# Nanobody designs against a Pseudomonas NIPSNAP family protein

The target is a NIPSNAP family protein from an unclassified Pseudomonas, possibly a single domain of it.

Target sequence: MITCHLKYQIDPYQIEAFEHYSKLWIGIVNRMGGTHHGYFLPAEGASNVAYCLFSFPSLSDYERYRKESETDPECISTFALAQEKRFIVSSERTFLRPVLD

Starting nanobody (each chain is numbered sequentially, with no antibody scheme): EVQLVESGGGLVQAGGSLGLSCSASGLTDDIVMSGWYRQAPGKQREFVARILRSGSTEYADTVKGRFTISRDNAKNTVYLQMNSLKPEDTAVYYCSSLRMHEPAYWGQGTLVTVSS

Folding the sequences together gives this model.
């Protein structure tokens, strides 16, 4: 199992749009062979930092998910949303080995 | 990171044609969608065309049948062929590319002026 960790720098004036985007990806990842652990939006501290975690059985399963997203209508509309609204300023992606009990 | 550079803008007569290019450099392997947007003076930026890594395309209704988006994967370049140009097509044209789960990247824009 491999976990993708994303740290987002977001536009704090577009938190509601980012939250909507987050809910779409939670559904997409869960139906396309992954397990989504959630998005974590600002509550206390920095107003422009958010986190996201999801897992796939392997990196090769993640790569298959990425390729399949190119023909999935919901993925495509969600790509367009992020492109047009620009609520994500930057991101940092890391793949981690999970330790779960 | 991805860096995008547009080229091919200029002045053209109404009814004429113009081809735009967008060259991508950097970490381009994960780009899932590329597209063109345009912004006329005093107006909101609007969608023109997009192309997915799969090859699927989509066009704004205002350009269907006149504009064609294409991609050369070997050169990491996206093209916009614009035919039957109208004065209403006058705008700064921006290319944009997106990596999955990441922000969109934008070029600096190239000006297209269509005179009557």

Every structure and outcome here is a computer prediction, with nothing measured in the lab.

## 1. Glu102Thr

Q: The starting nanobody is the first template. Its CDR3 residue Glu102 forms a salt bridge with target Arg93. What does Glu102Thr do?

A: Predicted affinity decreases, so the template stays. Threonine only grazes target Ser91 and Arg93. Short and uncharged, it probably offers too little contact to replace the bridge.

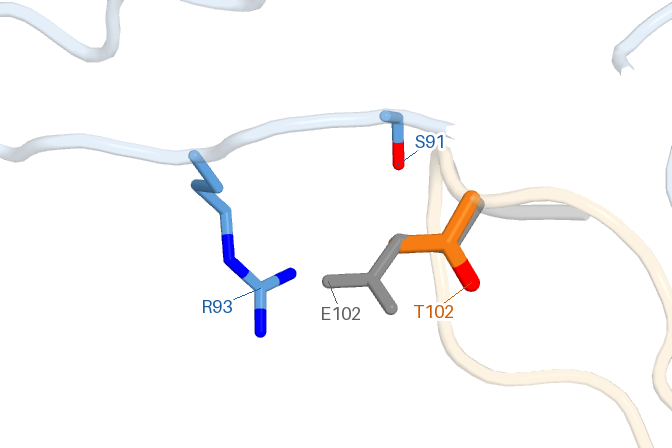
Glu102Thr beside target Ser91 and Arg93, with the old side chain gray, the new one orange and target residues blue. Only one of the repeated predictions is pictured each time, with dashes for its possible hydrogen bonds; the description keeps to bonds found in a majority of the models.

## 2. Arg53Lys

Q: In CDR2, Arg53 pairs with target Glu70 but lies near the similarly charged target Arg66. How does Arg53Lys compare?

A: Predicted affinity is about the same, and the template keeps arginine. Lysine preserves the salt bridge and packing with Glu70, suggesting that either positive side chain serves. Escaping Arg66 brings no net gain.

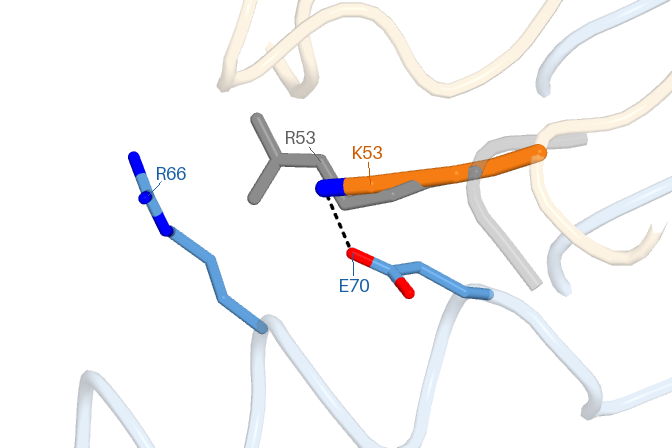
Arg53Lys with target Arg66 and Glu70.

## 3. Leu52Lys

Q: CDR2's Leu52 rests against target Ile76. What follows from Leu52Lys?

A: This design is expected to be a much weaker binder and is dropped. It has no reliable modelled pose, so its contacts are unknown. Placing a charge against a nonpolar surface is a plausible cause.

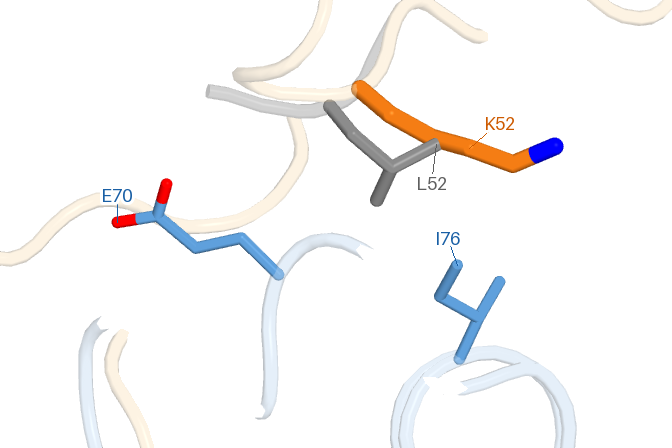
Leu52Lys with target Glu70 and Ile76.

## 4. Ser96Gly

Q: At the base of CDR3, Ser96 touches and hydrogen-bonds to target Gln83. What happens with Ser96Gly?

A: The change lowers predicted affinity and is not kept. Glycine hardly reaches Gln83, and the binder's Met33 and Leu98 also lose contact with it. The serine hydroxyl may hold that glutamine where several binder residues can meet it.

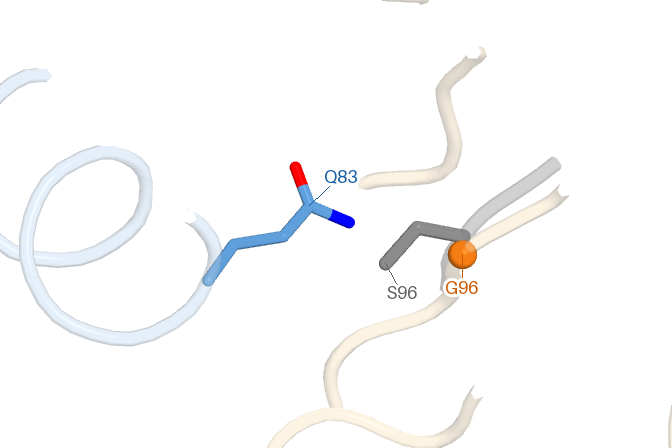
Ser96Gly with target Gln83.

## 5. Met33Gln

Q: Met33 in CDR1 lies against target Phe79, Ala80 and Gln83. How does Met33Gln fare?

A: Predicted affinity falls sharply, and methionine stays. The model cannot place this design with confidence. Glutamine is similar in length, so its polar amide is the likely problem on this largely hydrophobic stretch of helix.

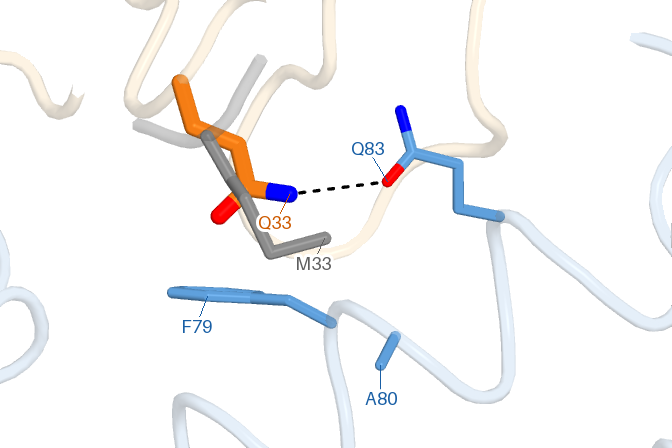
Met33Gln with target Phe79, Ala80 and Gln83.

## 6. Leu98Tyr

Q: CDR3's Leu98 contacts target Phe79 and Gln83. What is the effect of Leu98Tyr?

A: A weaker binder is expected, leaving the template as it is. Tyrosine hydrogen-bonds to target Tyr21 and touches Phe79 and Ala82, but it loses Gln83, as does the binder's Trp106. The larger ring may disturb the fit around Gln83 more than its new bond repays.

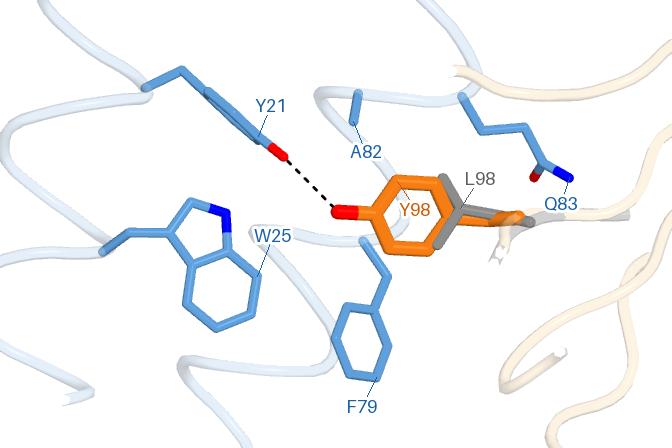
Leu98Tyr with target Tyr21, Trp25, Phe79, Ala82 and Gln83.

## 7. Asp29Glu

Q: Asp29 in CDR1 only brushes target Arg66. What comes of Asp29Glu?

A: Predicted affinity holds about level, and the change is not adopted. Glutamate makes no lasting contact with the target. Keeping the charge at this peripheral position seems to leave the interface much as it was.

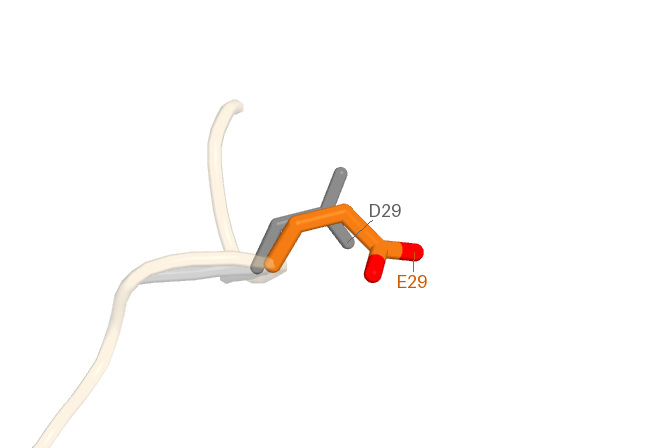
Asp29Glu, with no target residue close enough to draw.

## 8. Ser54Pro

Q: CDR2's Ser54 leans on target Glu70 and hydrogen-bonds to its backbone. What does Ser54Pro do?

A: The design is expected to bind about as strongly as the template, which stays. Proline gives up the hydrogen bond but touches both Glu70 and target Thr71. The added packing may offset the loss.

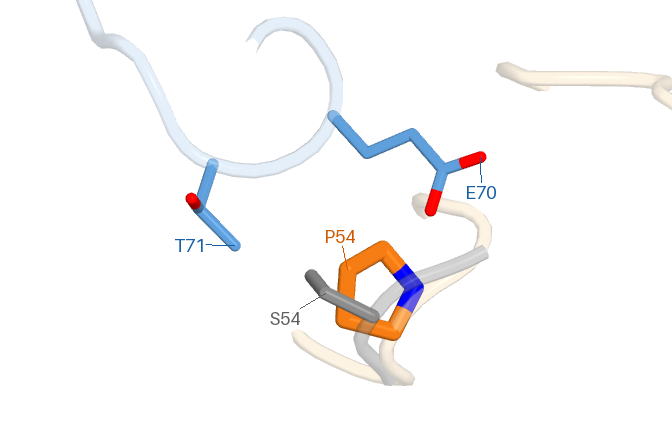
Ser54Pro with target Glu70 and Thr71.

## 9. Ser54Val

Q: How does Ser54Val compare with the template's serine and its bond to the target Glu70 backbone?

A: Predicted affinity is essentially unchanged, so serine remains. Like proline, valine sits against target Glu70 and Thr71. Together, the two designs suggest that a compact side chain suffices here, even without a hydroxyl.

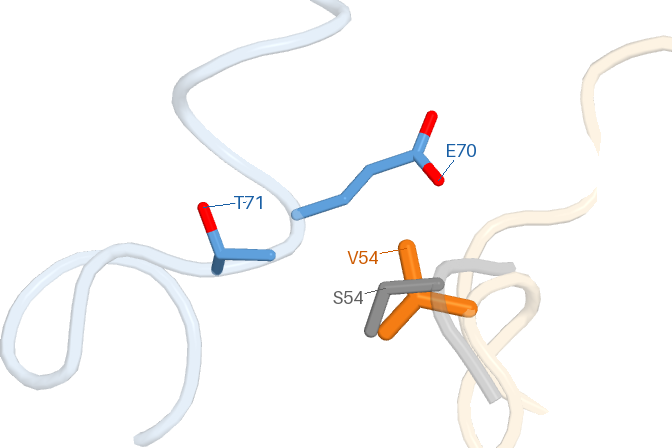
Ser54Val with target Glu70 and Thr71.

## 10. Asp29Phe

Q: Back in CDR1, where Asp29 skims target Arg66, what happens with Asp29Phe?

A: Predicted affinity drops steeply, and the design is set aside. No dependable pose emerges, and aspartate's faint contact does not explain the result. Since glutamate is tolerated, the loop may need a negative or polar residue here, or may not accommodate a large ring.

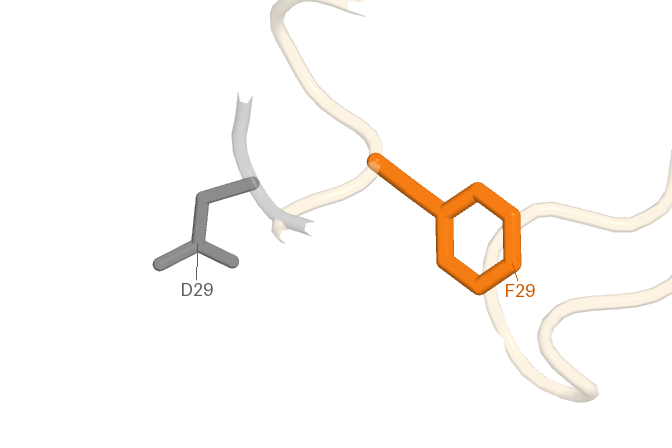
Asp29Phe laid onto the template's pose, with no target residue close enough to draw.

## 11. Pro103Ala

Q: Pro103 in CDR3 lies along target Ile88, Val89 and Ser90. What follows from Pro103Ala?

A: This design is expected to be a much stronger binder and becomes the template. Alanine still touches Ile88 and Ser90 and adds a backbone hydrogen bond to target Ser91. The binder's Glu102 also bonds to Ser91, while losing its bridge to target Arg93. Unlike proline, alanine has a backbone NH, which probably helps the loop fasten onto this target strand.

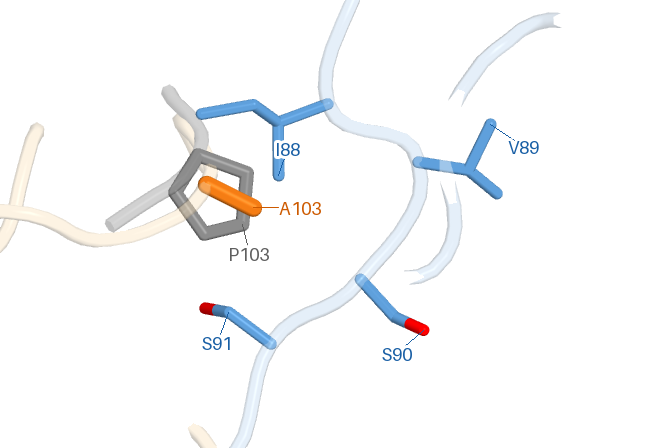
Pro103Ala with target Ile88, Val89, Ser90 and Ser91.

## 12. Glu102Leu

Q: In the Ala103 template, CDR3's Glu102 hydrogen-bonds to target Ser91 and lies against Ser91 and Arg93. What does Glu102Leu do?

A: Predicted affinity barely moves, and glutamate is retained. Leucine loses the hydrogen bond but keeps both packing contacts. Enough bulk to reach these residues may matter more than charge. That fits threonine's result, although threonine was tried in the earlier template.

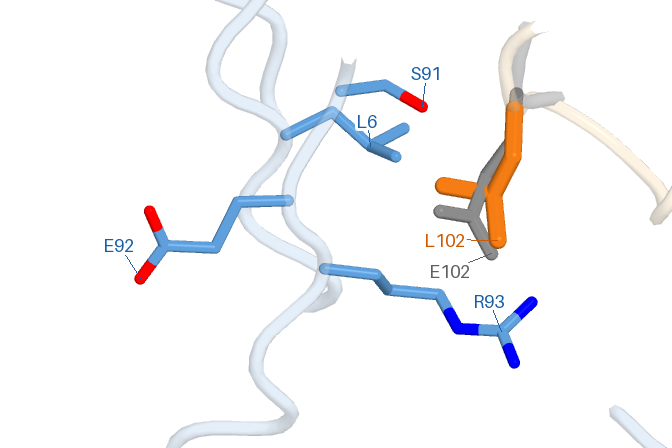
Glu102Leu with target Leu6, Ser91, Glu92 and Arg93.

## 13. Ser56Ile

Q: Ser56 in CDR2 has no consistent contact with the target. How does Ser56Ile fare?

A: Predicted affinity increases, and the template now carries both Ile56 and Ala103. Isoleucine reaches target Thr71, while the binder's Val32 picks up target Glu70 and its Leu52 picks up target Phe79. The larger nonpolar side chain likely extends the packing at the interface's edge.

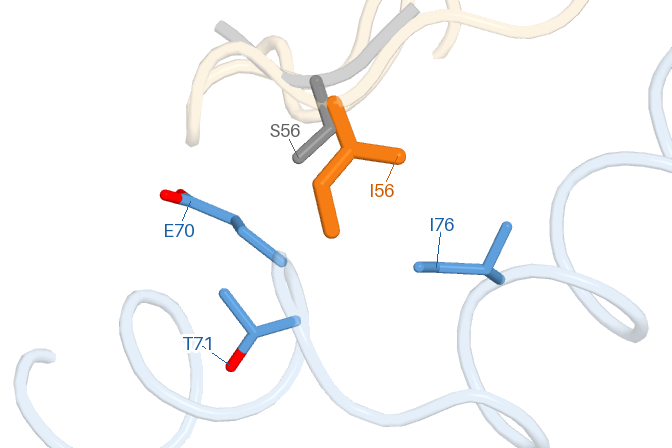
Ser56Ile with target Glu70, Thr71 and Ile76.

## 14. Leu52Ala

Q: CDR2's Leu52 now contacts target Ile76 and Phe79. What is the effect of Leu52Ala?

A: Binding is predicted to stay similar, and the template keeps leucine. Alanine still touches Ile76, and the binder's Met33 and Ile56 gain contact with it, perhaps compensating. Alongside the lysine result in the starting template, this suggests that being nonpolar matters more here than being large.

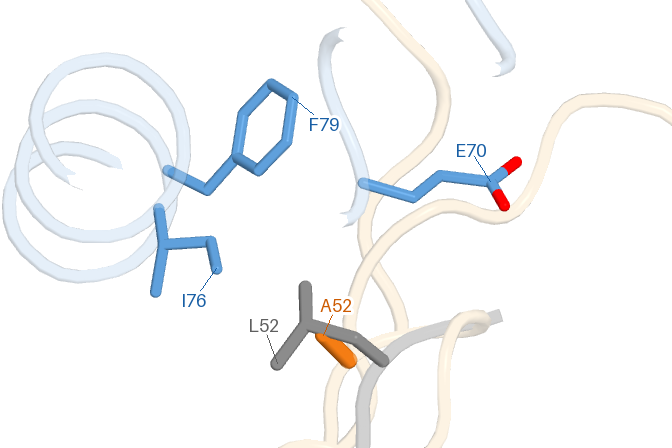
Leu52Ala with target Glu70, Ile76 and Phe79.

## 15. His101Ser

Q: CDR3's His101 nestles among target Leu6, Trp25, Phe54 and Tyr65. It hydrogen-bonds to Tyr65 and, through its backbone, to target Tyr8. What happens with His101Ser?

A: The design is expected to be a weaker binder, so histidine stays. The pose shifts, leaving serine with only a backbone hydrogen bond to target Ser91. The binder's Asp30 also loses its salt bridges to target Arg66 and Arg93. The histidine ring probably anchors the loop in a pocket that serine cannot fill.

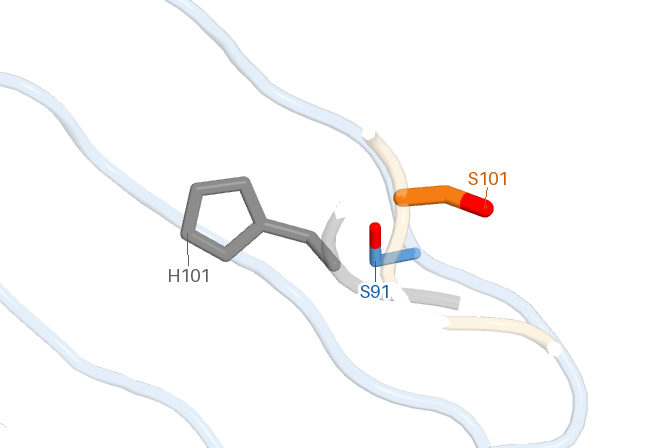
His101Ser with target Ser91, showing the old binder laid onto the new pose.

## 16. Glu58Tyr

Q: Glu58 in CDR2 makes only glancing contact with target Ile76. How does Glu58Tyr compare?

A: There is no appreciable change in predicted affinity, and the template stands. Tyrosine does settle against Ile76, but this extra contact apparently adds little.

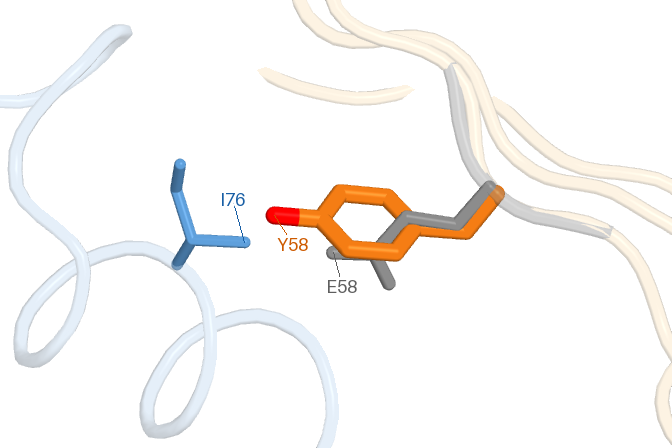
Glu58Tyr with target Ile76.

## The resulting design

The best design overall is design 13, which combines Pro103Ala and Ser56Ile. It has a confidently modelled interface and is expected to be a much stronger binder than the starting nanobody.

Final sequence: EVQLVESGGGLVQAGGSLGLSCSASGLTDDIVMSGWYRQAPGKQREFVARILRSGITEYADTVKGRFTISRDNAKNTVYLQMNSLKPEDTAVYYCSSLRMHEAAYWGQGTLVTVSS

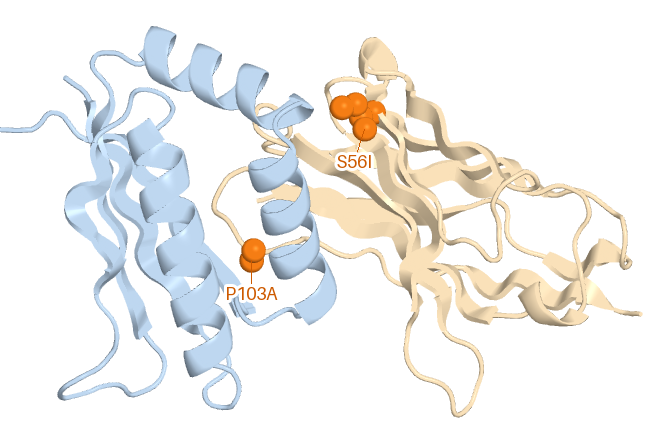
The whole final complex, with the target pale blue, the binder pale orange and the side chains that differ from the start as orange spheres.

## What this target wants from a binder

In CDR3, the predictions favor His101 in the target's largely aromatic pocket and alanine over proline at 103, where the backbone can bond to target Ser91. Binder position 102 accepts glutamate or leucine alongside Ala103. The binder's Met100 also packs extensively, though it was never varied.

Along the target helix bearing Ile76, Phe79 and Gln83, they favor nonpolar binder residues: Met33, Leu98, and leucine or alanine at 52. The binder's Ser96 supplies a hydroxyl for Gln83. Near target Glu70 and Thr71, they favor the binder's Ile56 and accept either arginine or lysine at 53 and serine, proline or valine at 54.

The binder changes predicted to weaken binding, and so best avoided, are lysine at 52, glutamine at 33, aromatic rings at 29 (phenylalanine) or 98 (tyrosine), and shrinking to Gly96, Ser101 or Thr102.